The target is a DUF5667 domain-containing protein from Candidatus Marinimicrobia.

Target sequence: MKFLRVLVVTIFLVGITHSVNAQHAKLTSPTDTTSLKMIGVLAASYLYQSYLNIGYLADLHAVDAYEYDKLDENLNIVIQIVGGVRDELKWYTLLVPLKSDSQYVDILVQTSDLLLKEAGALRKYFQTEDKQDAAIYLHLNEQARTVLVTILGMKED

Starting binder: MRILSLSSKEREKYSEEIRRKLKRIDAQFEFMKDLLEAIKNGHISRLEIMIKFLIFFFFFNFFFSD

All structures and binding effects here are computed predictions, not measurements.

The first mutant changes binder Ser45 to Thr, and predicted affinity is about the same. Neither loop side chain makes steady contact with the target, so the starting binder remains the parent sequence, the design that new mutants are built on and compared with.

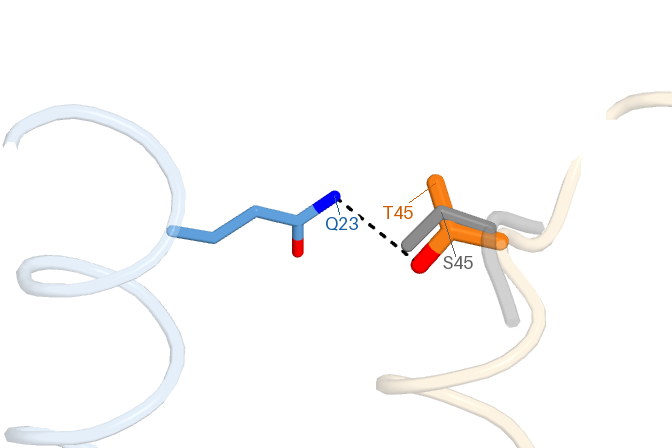
Ser45 to Thr with target Gln23, showing the old side chain in gray, the new in orange and the target in blue. Each close-up shows one of several predicted models, with close polar atoms joined by dashes; the text follows the consensus of the predictions, so the two can differ.

Swapping Ser5 to His makes predicted affinity much lower. Both side chains rest against target Leu138, so the local contacts don't explain the drop. Elsewhere, binder Ile18 loses target Val63.

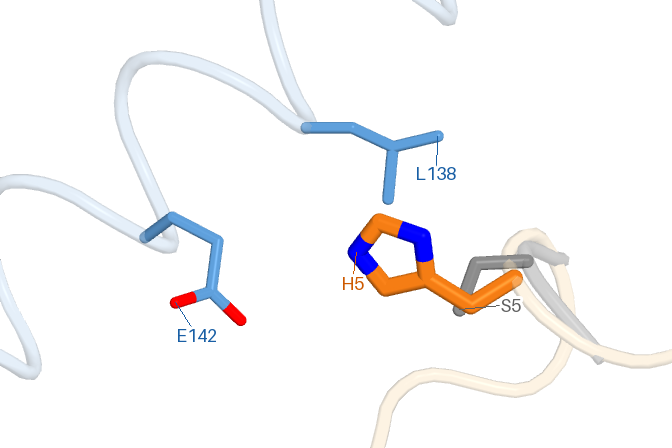
Ser5 to His, with target Leu138 and Glu142.

With Leu4 to Phe, Phe62 to Tyr and Phe63 to Ile, predicted affinity is much lower. In the binder's opening loop, the bulkier Phe4 keeps target Tyr125 and Leu138 but loses Ala134. In its second helix, Tyr62 only grazes the target, while Ile63 engages target Arg5, Val6 and Val9. No single swap can be blamed.

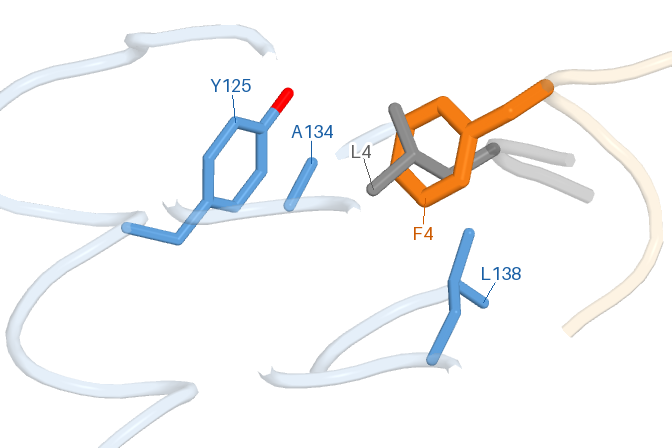
Leu4 to Phe, with target Tyr125, Ala134 and Leu138.

Combining Arg2 to Ser, Gln28 to Arg and Asn61 to Asp lowers predicted affinity. The short serine gives up arginine's salt bridge to target Asp59 and its hydrogen bond to the Gly55 backbone. Binder Arg28 gains hydrogen bonds to target Gln49 and Asn53, while binder Asp61 has no steady partner. The lost salt bridge may matter, but it is not tested separately.

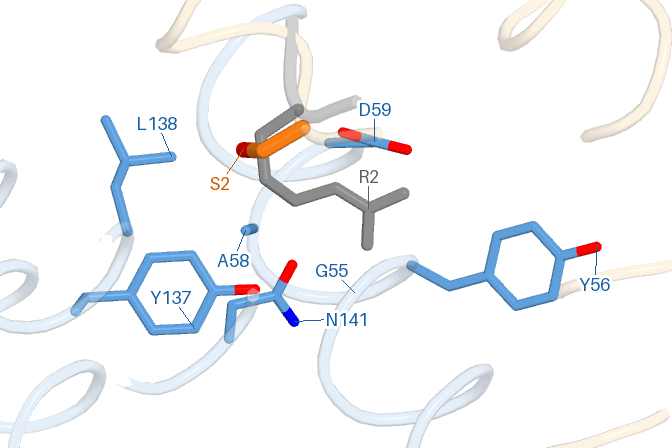
Arg2 to Ser, with target Gly55, Asp59, Tyr137, Leu138 and Asn141.

The next mutant carries Leu22 to Lys, Ser45 to Thr and Arg46 to Gln, and its predicted affinity is higher. In the binder's first helix, Lys22 settles against target Leu60, Ala65 and Tyr66, which leucine only brushes; lysine's long hydrocarbon stem can suit such a surface. In the second helix, Gln46 keeps target Glu88 and adds Gly84 and Val85. Thr45 is neutral alone, so one or both of the other swaps probably supply the gain. All three enter the parent sequence.

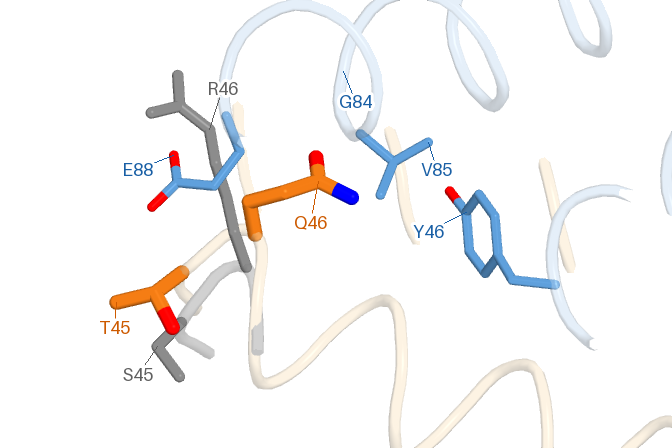
Arg46 to Gln and Ser45 to Thr, with target Tyr46, Gly84, Val85 and Glu88.

Changing Phe29 to Ile gives much lower predicted affinity. This first-helix ring spans target Asn53, Leu57, Asn74, Ile77 and Val78. Isoleucine loses Asn53 and Val78, and the binder shifts on the target, suggesting that a smaller, branched side chain cannot fill the site.

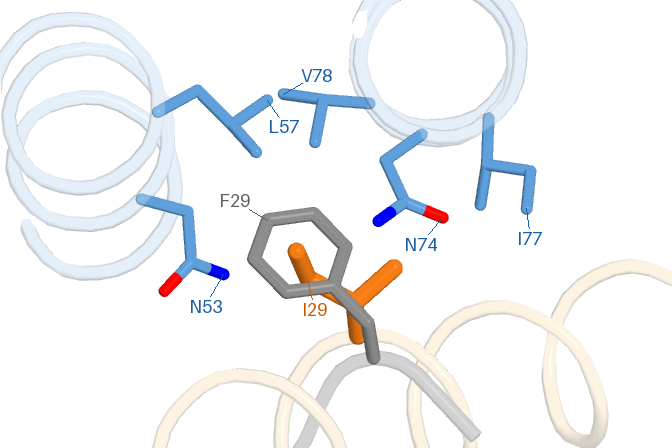
Phe29 to Ile, with target Asn53, Leu57, Asn74, Ile77 and Val78.

For Leu6 to Phe with Ile25 to Val, predicted affinity is higher. Binder position 6 has no steady contact either way, and valine keeps isoleucine's partners, target Tyr56 and Leu60. Target Asp59 gains a salt bridge to binder Lys21 but loses a hydrogen bond to the backbone of binder Ile3, so the benefit may be indirect. Both swaps are carried forward.

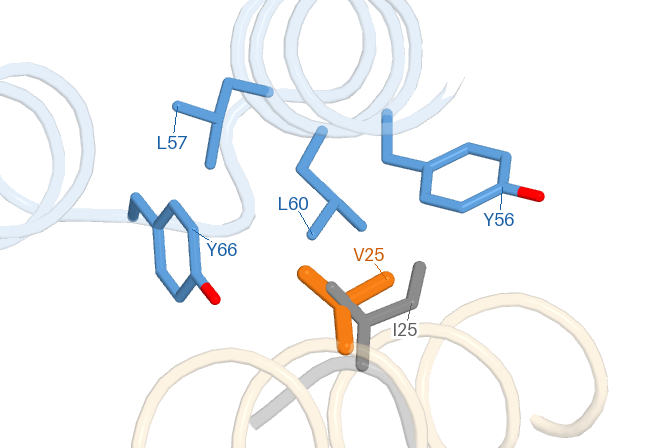
Ile25 to Val, with target Tyr56, Leu57, Leu60 and Tyr66.

Ser5 to His is now tried on this parent sequence, and predicted affinity is higher. Serine has no steady partner here, whereas histidine hydrogen-bonds to target Asp64, Glu129 and the His61 backbone. Its ring can both donate and accept hydrogen bonds, which suits this polar patch. The same swap is harmful in the starting binder, so the intervening changes probably let the loop sit differently. His5 joins the parent sequence.

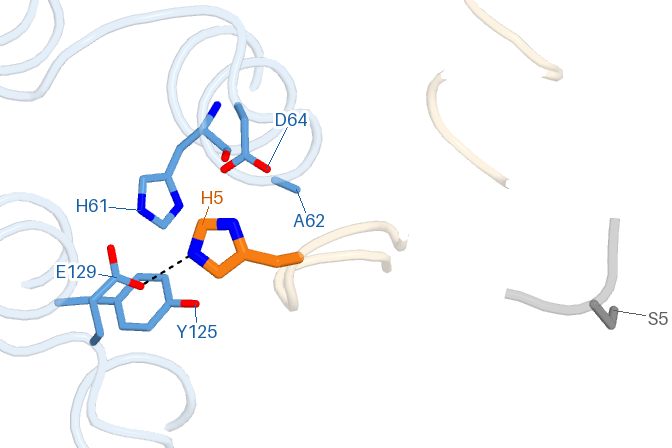
Ser5 to His, with the old binder laid onto the new pose, beside target His61, Asp64 and Glu129.

Pairing Glu10 to Pro with Lys33 to Glu lowers predicted affinity. Binder position 33 still touches target Ile77, but its salt bridge to target Glu73 becomes a meeting of like charges. Binder position 10 has no steady contact, though proline can disturb a helix, and the nearby opening loop loses contacts with target Tyr125, Lys131 and Leu138.

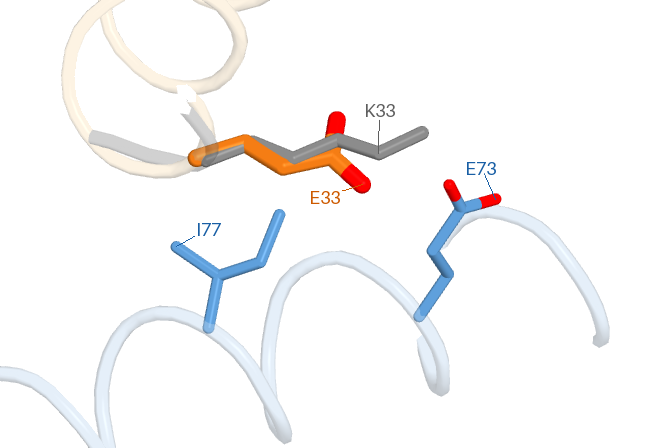
Lys33 to Glu, with target Glu73 and Ile77.

A mutant with Leu4 to Ser, Arg24 to Met and Gln28 to Arg has lower predicted affinity. Serine loses leucine's contact with target Lys131. Binder Met24 and Arg28 both reach target Tyr56, and the arginine again bonds to target Gln49 and Asn53, but the binder's second helix loses contacts with those same two residues.

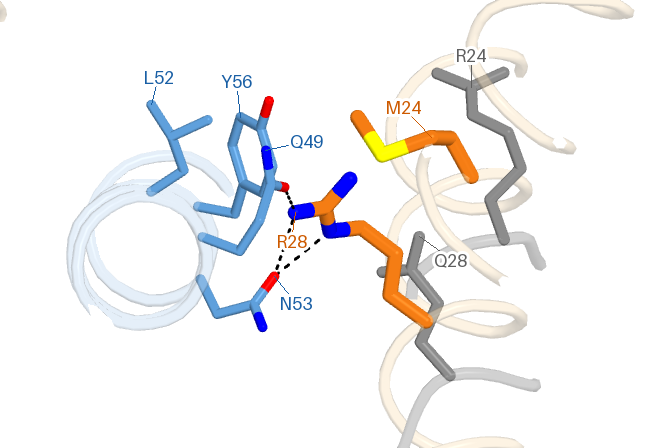
Gln28 to Arg and Arg24 to Met, with target Gln49, Leu52, Asn53 and Tyr56.

Together, Met50 to Ile, Phe53 to Ile and Phe58 to Tyr make predicted affinity much lower. All three sit in the binder's second helix. Position 50 lets go of target Leu42, Ala43 and Tyr46, position 53 keeps only a glancing touch on Tyr46, and position 58 leaves target Val8 and Phe12. The binder shifts, plausibly because so much hydrophobic contact disappears at once.

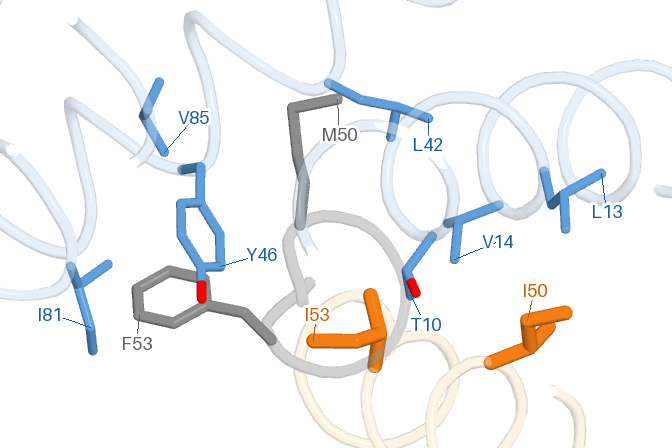
Phe53 to Ile and Met50 to Ile, with target residues including Leu42, Tyr46 and Ile81.

Lys33 to Glu plus Phe58 to Tyr leaves predicted affinity roughly unchanged, and neither is kept. The salt bridge to target Glu73 and the contacts with Val8 and Phe12 go, while binder Phe59 and Phe62 find target Val6, perhaps compensating. This hints that the earlier drops owe more to Pro10 and to the isoleucines at binder positions 50 and 53.

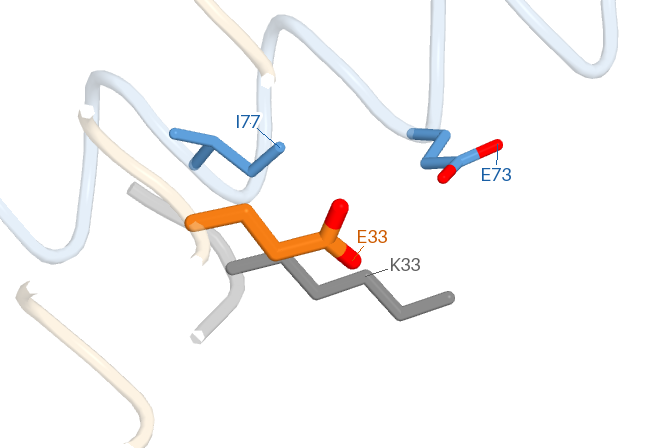
Lys33 to Glu, with target Glu73 and Ile77.

With Arg2 to Gly, Arg24 to Met and Phe53 to Ile, predicted affinity is much lower. Binder position 2 only skims the target before and after, and Met24 gains target Tyr56. Ile53 keeps target Tyr46 and Ile81 but loses Gln49, and its binder neighbours Ile49 and Met50 also lose contacts. Both mutants containing Ile53 fare badly, which implicates the missing ring without isolating it.

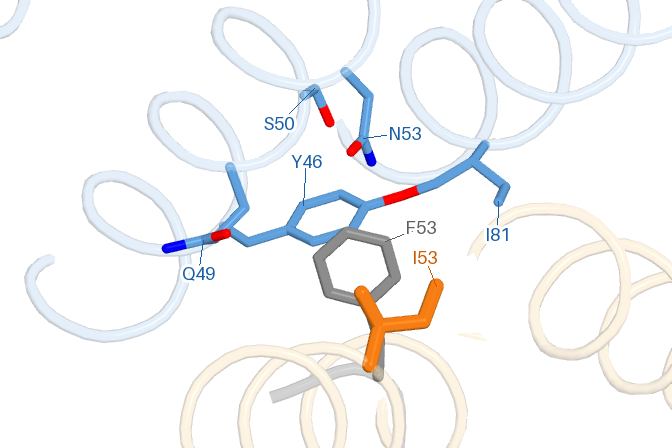
Phe53 to Ile, with target Tyr46, Gln49 and Ile81.

Swapping Asp66 to Glu makes little difference to predicted affinity. Neither acid at the binder's tail has a steady target partner, and the parent sequence stands.

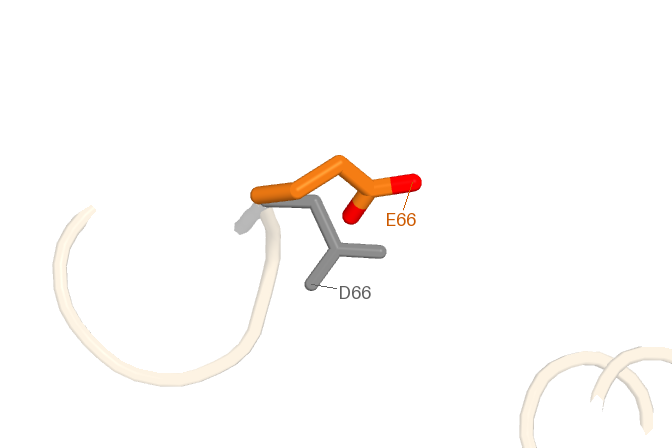
Asp66 to Glu, with no target residue near enough to draw.

On its own, Gln28 to Arg gives much lower predicted affinity. Glutamine lightly touches target Asn53 and Tyr56, whereas arginine lies against Tyr56 and hydrogen-bonds to Gln49 and Asn53. However, binder Leu54, Phe57 and Asn61 lose their respective contacts with target Tyr46, Asn53 and Gln49. Arginine seems to compete with the binder's own second helix, and all three mutants carrying it have lower predicted affinity.

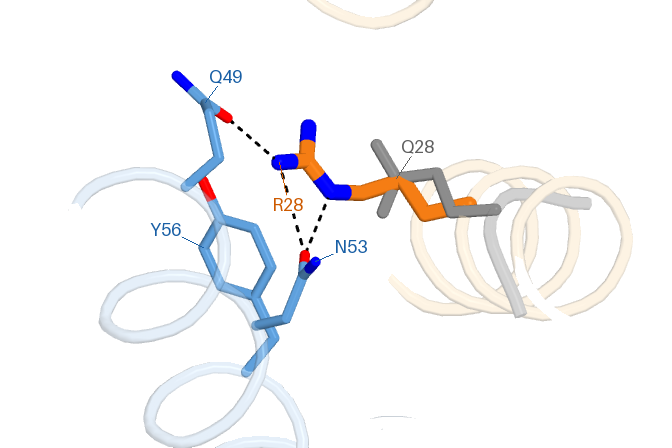
Gln28 to Arg, with target Gln49, Asn53 and Tyr56.

When Met32 to Trp accompanies Ile51 to Thr, predicted affinity is much lower. Methionine touches target Ile81, and tryptophan adds Gln49, Ser50, Asn53, Ile77 and Val78. Threonine newly meets target Thr17 and Val20. Yet binder Phe53 loses target Ile81, and binder Gln46 loses target Gly84 and Val85. The large ring may crowd the second helix, though either swap could be responsible.

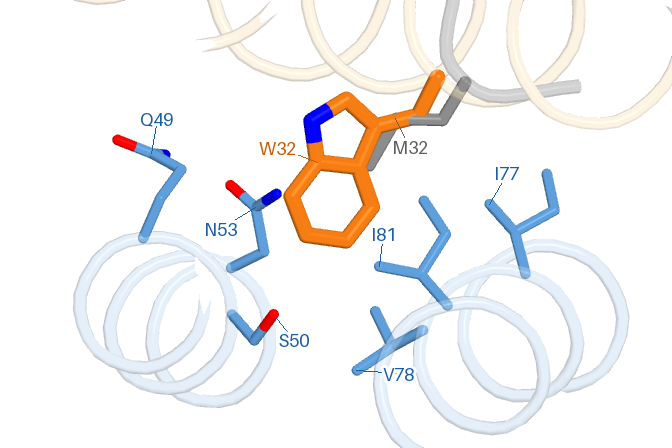
Met32 to Trp, with target Gln49, Ser50, Asn53, Ile77, Val78 and Ile81.

The best design carries Ser5 to His, Leu6 to Phe, Leu22 to Lys, Ile25 to Val, Ser45 to Thr and Arg46 to Gln. Its predicted affinity is much higher than the starting binder's, and its interface is modelled with confidence.

Final binder: MRILHFSSKEREKYSEEIRRKKKRVDAQFEFMKDLLEAIKNGHITQLEIMIKFLIFFFFFNFFFSD

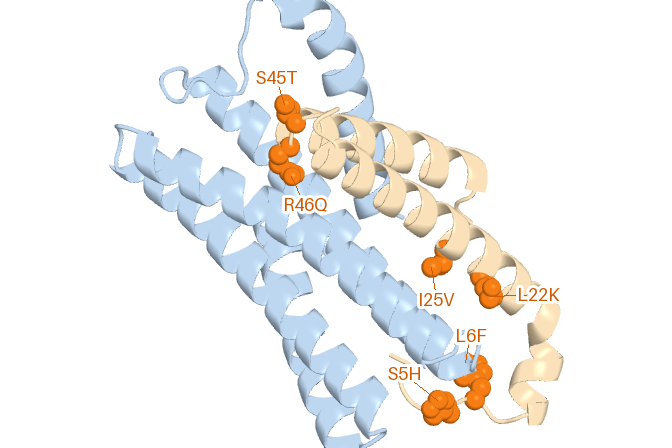
The final complex, with the target pale blue, the binder pale orange and side chains that differ from the start as orange spheres.

Against this target, the predictions favor a hydrophobic binder face with polar edges. The clearest need is a broad aromatic side chain at binder position 29, beside target Leu57 and Ile77. Combined swaps also support keeping flexible Met50 and aromatic Phe53 against target Tyr46. The favored binder has Lys22 and a small hydrophobic Val25 near target Tyr66 and Leu60, and neutral Gln46 by target Val85, though none is tested alone. With these in place, binder His5 can hydrogen-bond to target His61, Asp64 and Glu129, and binder Phe6 rests against target Ala62 and Val63.

The predictions disfavor arginine at binder position 28 and isoleucine at 29, and less certainly isoleucine at 50 or 53, tryptophan at 32 and proline at 10. They also argue against adding contacts at the expense of those the second helix already makes.